User: A loop tyrosine on a bacterial YdhG-like domain-containing protein is ringed by side chains from my minibinder.

The target is MSESTSFDVLVDKYISQFPSDVQVKLQSLRQIISNSAPNAVEKISYKMPTYAEHGNLVHFAAYSKHIGFYPGASGIEAFKEELSRYKGAKGSVQFPLDQPLPEELIRRIVEFRVRANVEKSREKKRKK

The starting binder is GLERVYRAIRAKPANQRRFRRALRAIHQIFRDAGVDVSLSIVEQAFVEFLAKNPEFLDALSAPDDDDEENRQVYAAAVAALIKPRVAQLMAAQ

Structure prediction before any mutation:
Amino acid sequence: MSESTSFDVLVDKYISQFPSDVQVKLQSLRQIISNSAPNAVEKISYKMPTYAEHGNLVHFAAYSKHIGFYPGASGIEAFKEELSRYKGAKGSVQFPLDQPLPEELIRRIVEFRVRANVEKSREKKRKK
Amino acid sequence: GLERVYRAIRAKPANQRRFRRALRAIHQIFRDAGVDVSLSIVEQAFVEFLAKNPEFLDALSAPDDDDEENRQVYAAAVAALIKPRVAQLMAAQ
């Protein structure tokens, strides 16, 4: 289907709607995630760039003053101490646009989410 | 409009359960953030949002990935998107 072959274009279109300085930051985040989850599929879900490998891993979105990063509840909980300086919710964290992205922390969170999805996938296969 | 959203939710008992669960999760996100908002205000903002964003209504109605992680991401995404509208509704009270 044409939809599956155009996923990279859909994320580019999502990013293109923002001011150029926001686009640079979003492309940097996209690169960090892609490098940290090299086997993940890039798509759009919930109107957000989304990365999936054995299920959804992470999402991100730009808002007026921050980037929302959505590694899910397990990602937030596993890194809660290091994320405590940021505003957030059970499944999300906010990275202010006027500050550098915490690149090393983002990489570790994404890698954690990949391992968690792989382990969950192994559990499902073992029980069948 | 809003009637279309309520019709979709009421079409199946499973949709009603998913709607209420999502609504409670969204409401809890606001409360955990220190926002003293009523469930009815959050519901109004959520239903308005679903009317304008049919892909979110579809995701609620057809849950291929209905697990806790995805439910929390959904709720967090909606909460972020409706926050300005919730603030408007609270200011009007």

How do they meet?

Model: That is the target's Tyr46, touched by binder helices 4 and 5. Helix 4 also meets target Lys47, while helix 5 runs across target Met48, His59, Tyr63 and Tyr70. The structures are computed rather than measured, and each outcome reflects how a prediction model scores the interface. Each trial is compared with the best design so far, the reference.

User: What does E68Q do?

Model: It is level with the start by the score. Glu68, on binder helix 5, forms a salt bridge with target Lys90, whereas glutamine finds no lasting partner. That bridge appears dispensable, and the start remains the reference.

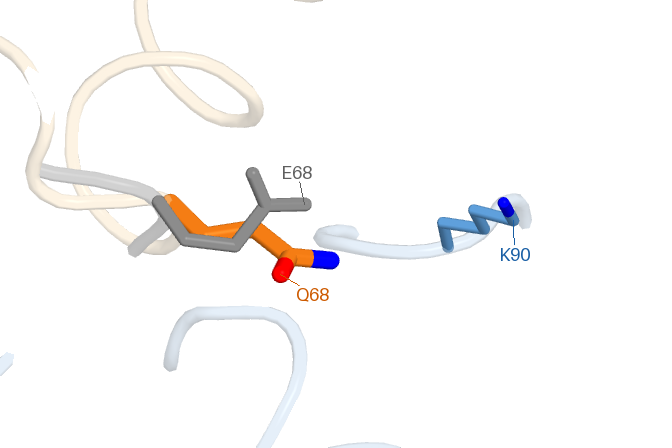
E68Q near target Lys90, with the old side chain gray, the new one orange and target residues blue. Throughout, dashed lines are the polar contacts of just the one model drawn; some don't hold up in repeat predictions, and the text doesn't count them.

User: And N70M?

Model: It is inferior by the score and is dropped. Binder Asn70, on helix 5, hydrogen bonds to target Asn56. Methionine instead rests against target Tyr46 and Asn56, and binder Glu69 loses a hydrogen bond to target Ser74. The position may prefer a polar side chain.

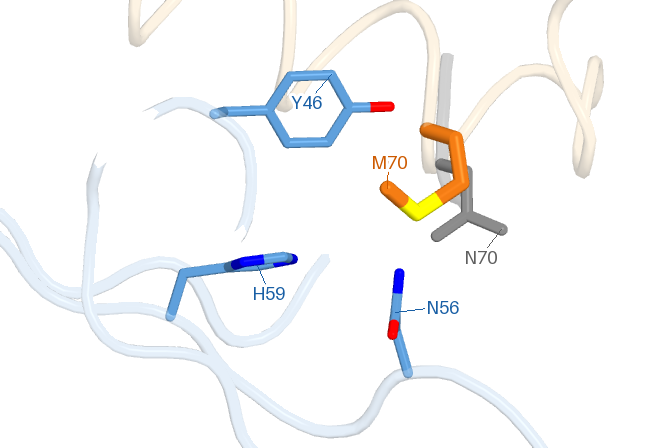
N70M beside target Tyr46, Asn56 and His59.

User: What about E55Y+F56Y?

Model: The pair is far inferior. On the reference's helix 4, Glu55 forms a salt bridge with target Lys47, and Phe56 lies against target Tyr46 and Lys47. The variant cannot be placed reliably, so its contacts are unknown, and neither substitution can be blamed alone.

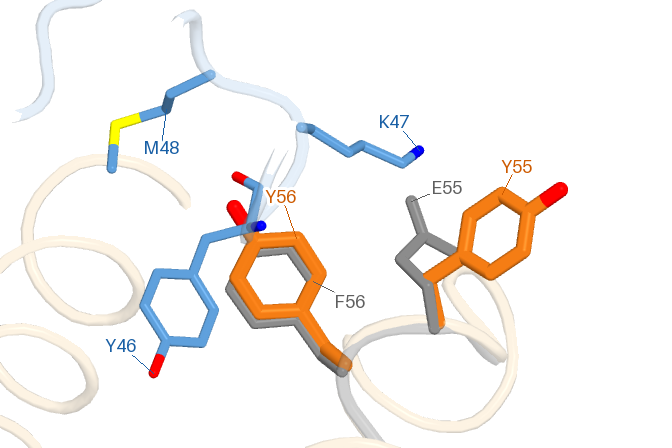
E55Y+F56Y laid onto the earlier design's pose, near target Tyr46, Lys47 and Met48.

User: How does A77R fare?

Model: It is far superior by the score and becomes the reference. Ala77, on binder helix 5, touches target Met48 and Tyr70. Arginine keeps that packing and adds hydrogen bonds to target Tyr63 and the backbone of Tyr46 and Lys47. Its long side chain probably reaches polar groups that alanine cannot, outweighing the contacts lost at binder Glu68 and Leu81.

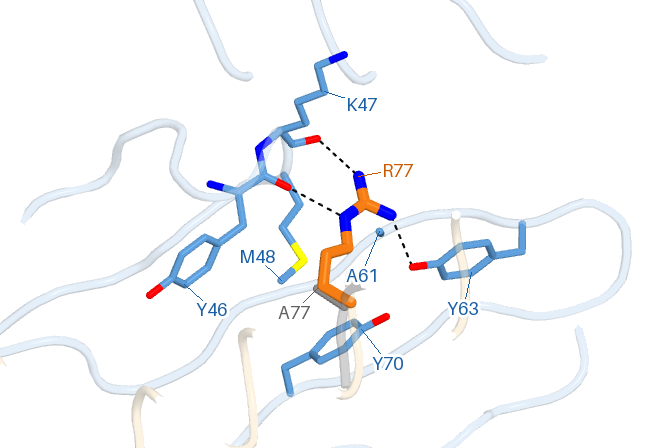
A77R among target Tyr46, Lys47, Met48, Tyr63 and Tyr70.

User: What happens with E55K+Q72N?

Model: This variant is far inferior. Binder Glu55's salt bridge to target Lys47 disappears, and lysine holds no stable contact. On helix 5, binder Gln72 lies against target Alanine and lysine residues, Ala73 and Lys90, while the shorter asparagine only grazes target Tyr63. Charge repulsion, lost reach or both could be responsible.

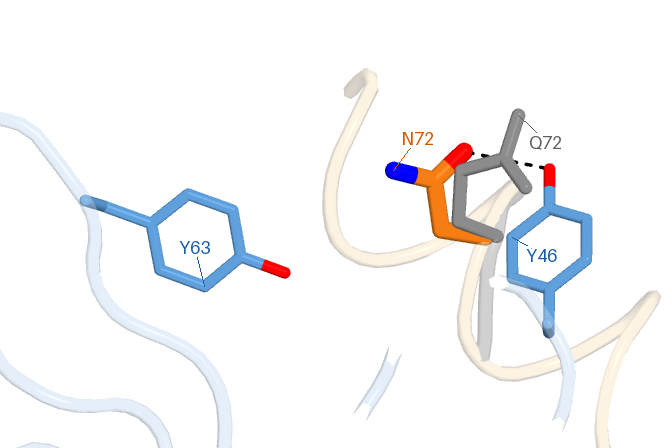
Q72N with the old binder laid onto the new pose, near target Tyr46 and Tyr63.

User: And E69D?

Model: It is superior by the score and joins A77R in the reference. At this helix 5 position, both acids touch target Gly72 and hydrogen bond to target Ser74 and the backbone of Ala73 and Ser74. Aspartate gives up packing against Ser74 but adds a salt bridge to target Arg113, suggesting that the shorter chain places its charge better.

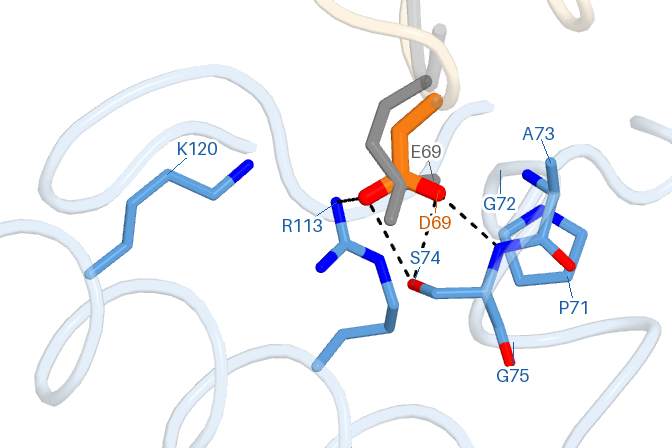
E69D beside target Gly72, Ala73, Ser74 and Arg113.

User: What does A80E do?

Model: The score is essentially unchanged, so alanine stays. Both residues touch target Tyr63 from helix 5, and glutamate adds hydrogen bonds to target His66 and Gln94. The cost of stripping water from a charged group may cancel their benefit.

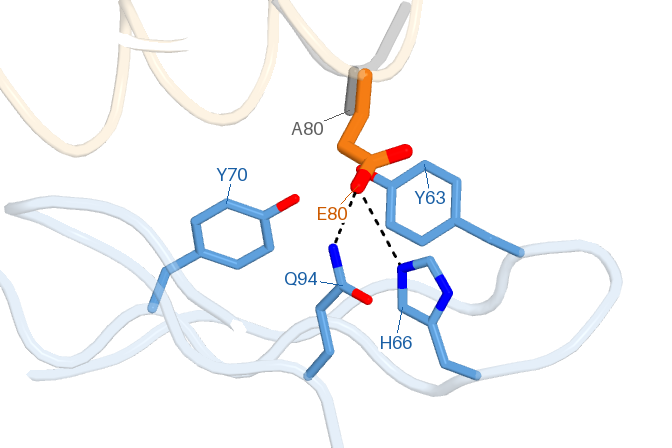
A80E near target Tyr63, His66 and Gln94.

User: What about F56M+D65M?

Model: The pair is superior, and both substitutions enter the reference. Binder Met56 touches target Tyr46 and Lys47 as phenylalanine does. In a binder loop, Asp65 has no consistent partner, but Met65 settles against target Tyr46. Binder Ala59 and Arg77 also gain packing there, though Arg77 leaves target Tyr70. Fuller coverage of the Tyr46 ring may explain the gain, but neither substitution is tested alone.

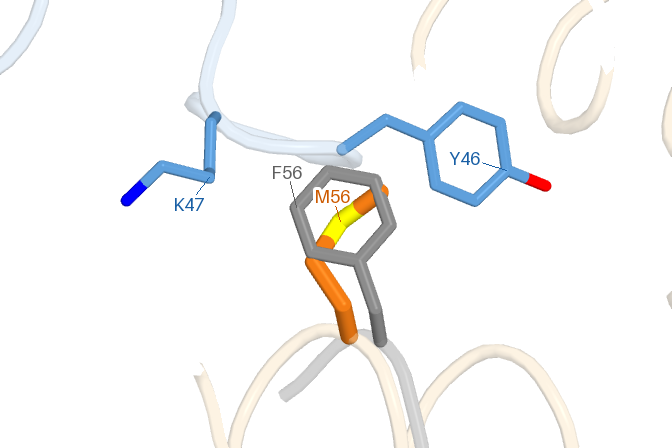
F56M against target Tyr46 and Lys47.

User: How does V73L+R77A fare?

Model: By the score, it is far inferior. Binder Val73, on helix 5, sits among target Tyr46, His59 and Tyr70, and leucine reaches Met48 as well. Ala77 touches target Tyr46 but forfeits arginine's hydrogen bonds, and binder Asp69 loses its bond to the target's Ser74 backbone. Removing arginine probably hurts, and leucine may add crowding.

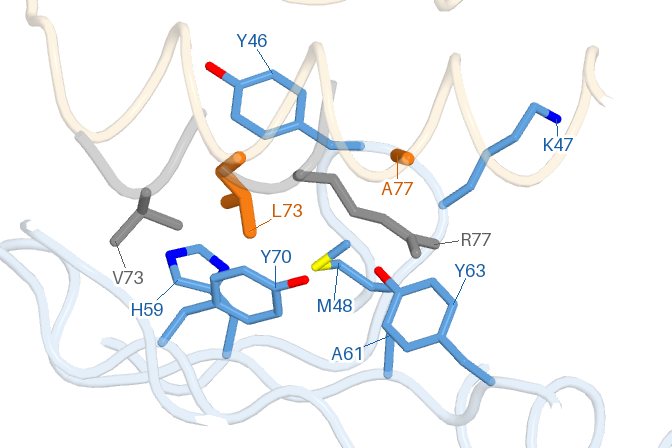
V73L+R77A among target Tyr46, Met48, His59, Tyr63 and Tyr70.

User: And N70F?

Model: It is far inferior. Binder Asn70 hydrogen bonds to target Asn56, which a phenylalanine side chain cannot do. The variant has no trustworthy placement, so contacts cannot explain the result, though it echoes the setback with hydrophobic methionine.

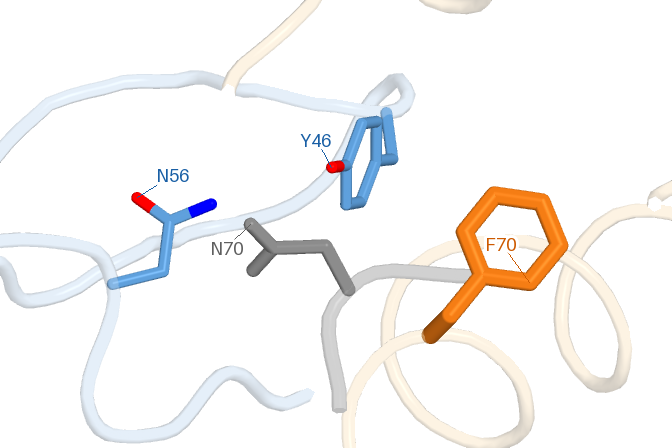
N70F laid onto the earlier design's pose, near target Tyr46 and Asn56.

User: What happens with N70D+R77A?

Model: The combination is inferior by the score. Binder Asp70 keeps the hydrogen bond to target Asn56 and adds another to Tyr46, while Ala77 retains only packing against target Met48. Arginine's missing bonds are the likelier cause, although aspartate's effect is not isolated.

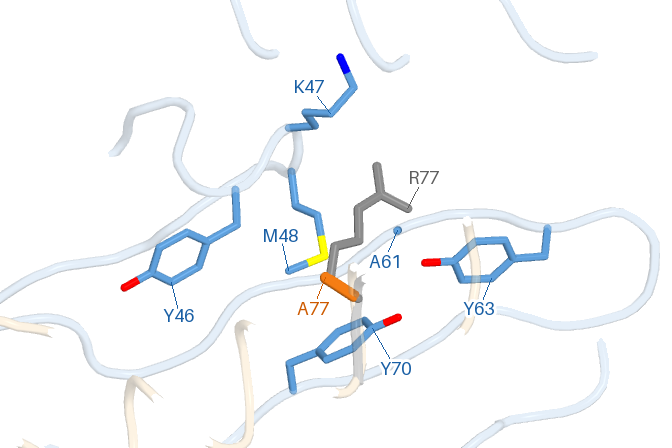
R77A near target Tyr46, Lys47, Met48 and Tyr63.

User: What does I29L do?

Model: It scores on a par with the reference, which keeps isoleucine. Either side chain reaches from binder helix 2 to target Ala89, so the branching seems to matter little.

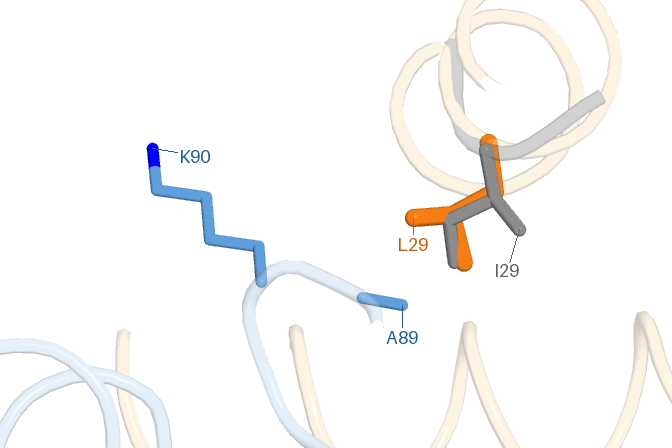
I29L beside target Ala89 and Lys90.

User: And F49R?

Model: The score hardly moves, and phenylalanine stays. Phe49, on binder helix 3, only brushes target Lys47, and arginine makes no persistent contact. Binder Asn53 loses its hydrogen bond to that lysine at no evident cost.

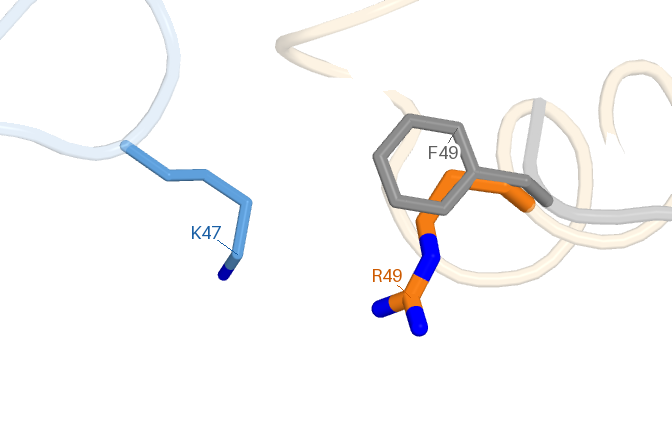
F49R near target Lys47.

User: How does M56L fare?

Model: It is about level, so methionine remains. Leucine covers target Tyr46 and Lys47 too, suggesting that either aliphatic side chain serves. Binder Asn70's hydrogen bond to target Asn56 drops out, so that bond may not be essential in itself.

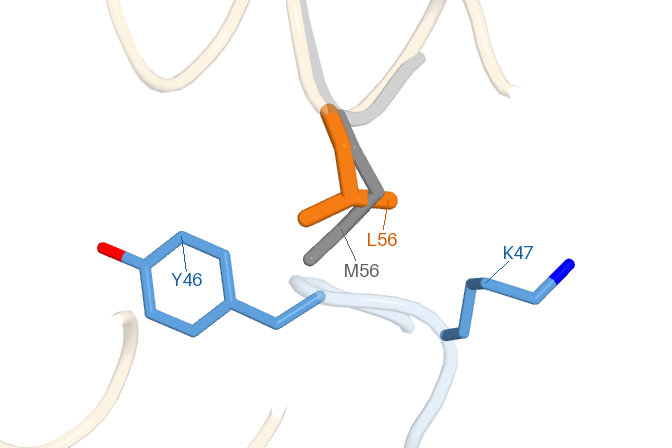
M56L against target Tyr46 and Lys47.

User: What about I29V+N70H?

Model: The pair is comparable by the score and is not carried forward. Binder Val29 still touches target Ala89, and His70 leans on target Asn56 in place of hydrogen bonding. Histidine's apparent acceptability suggests that polarity matters more here than a particular bond.

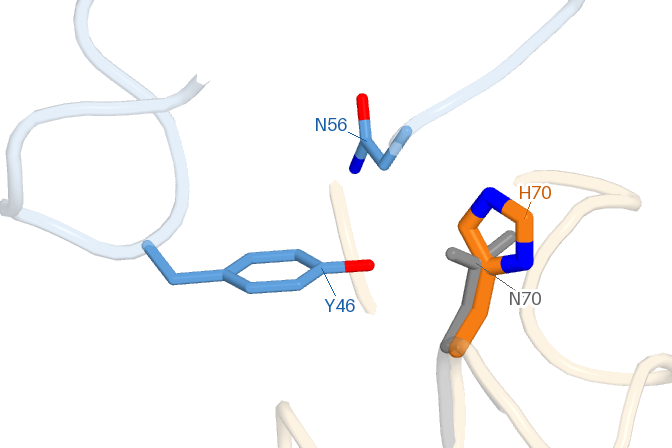
N70H beside target Tyr46 and Asn56.

User: And R77Q?

Model: It is inferior to the reference. Glutamine keeps hydrogen bonds to target Tyr63 and the Tyr46 backbone, and gains a bond to Tyr70. However, it loses the target's Lys47 backbone and the packing against Tyr46 and Lys47. Arginine's length and guanidinium group seem better matched to this loop.

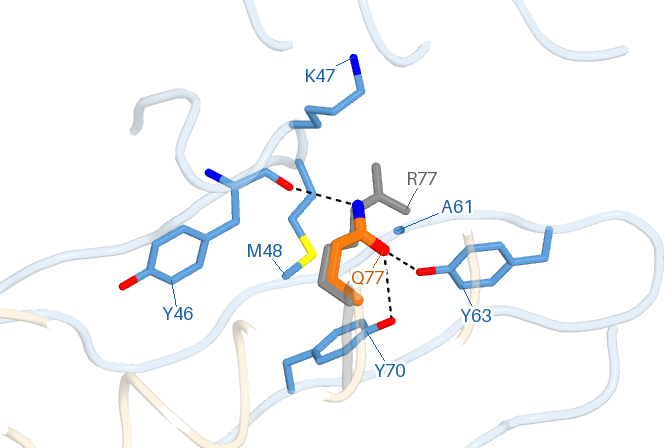
R77Q among target Tyr46, Lys47, Tyr63 and Tyr70.

User: What happens with R77E+L81Y?

Model: It is far inferior by the score. Binder Glu77 touches target Met48 and hydrogen bonds to Tyr63 and Tyr70, but the backbone bonds vanish, plausibly because a carboxylate cannot donate to carbonyls. On helix 5, binder Tyr81 touches target Lys47 as leucine does. That points toward position 77 without clearing the tyrosine.

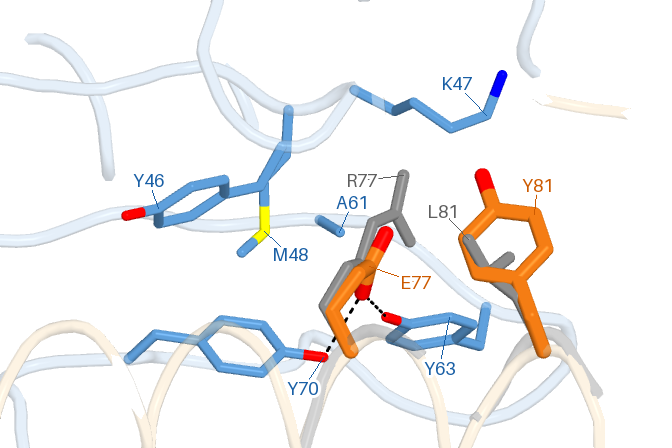
R77E+L81Y near target Lys47, Met48, Tyr63 and Tyr70.

User: What does N53E+A76Y do?

Model: It is inferior and is not kept. Binder loop position 53 trades a hydrogen bond to target Lys47 for a salt bridge. On helix 5, binder Ala76 touches only target Tyr70, while tyrosine also reaches the target loop from Ala89 to Ser92, bonding to its backbone. Meanwhile binder Ile29 loses target Ala89, and binder Asp69 loses target Gly72 and Ala73. The ring may displace its neighbours, though the two substitutions are not separated.

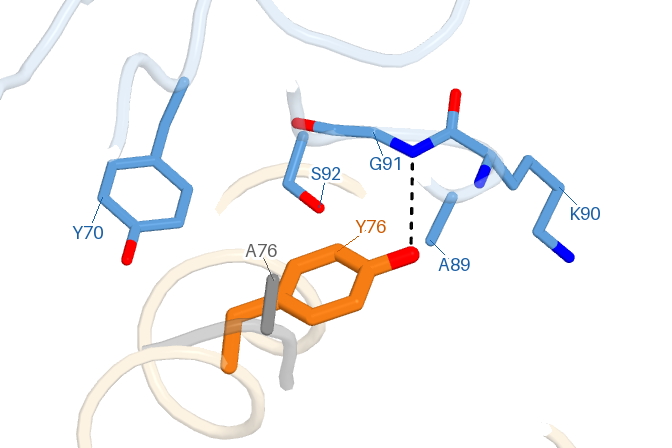
A76Y beside target Tyr70, Ala89, Lys90, Gly91 and Ser92.

User: Which design is best overall?

Model: The one carrying F56M+D65M+E69D+A77R, which is far superior to the start by the score and has a confidently predicted interface.

Its sequence is GLERVYRAIRAKPANQRRFRRALRAIHQIFRDAGVDVSLSIVEQAFVEFLAKNPEMLDALSAPDMDDEDNRQVYAARVAALIKPRVAQLMAAQ

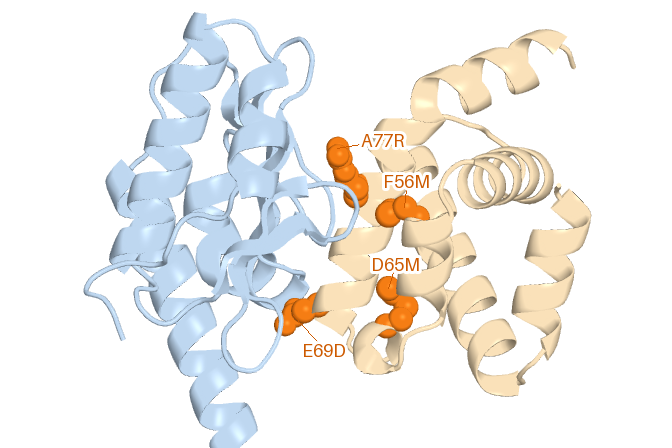
The whole final complex, with the target pale blue, the binder pale orange and side chains that differ from the start as orange spheres.

User: What does this target want from a binder?

Model: The predictions favor arginine at binder position 77, bonding to target Tyr63 and the backbone of Tyr46 and Lys47, and aspartate at 69, engaging target Ala73, Ser74 and Arg113. They also favor hydrophobic cover for target Tyr46, with methionine or leucine at binder position 56 alongside Met65. Binder Glu55, Gln72, Val73 and Ala76 look worth keeping, though that evidence comes from paired substitutions.

Binder positions 29, 49, 68 and 80 tolerate the changes tried. The predictions disfavor bulky hydrophobic residues at 70 and shorter or acidic replacements for Arg77, and extra contacts alone do not ensure better predicted binding.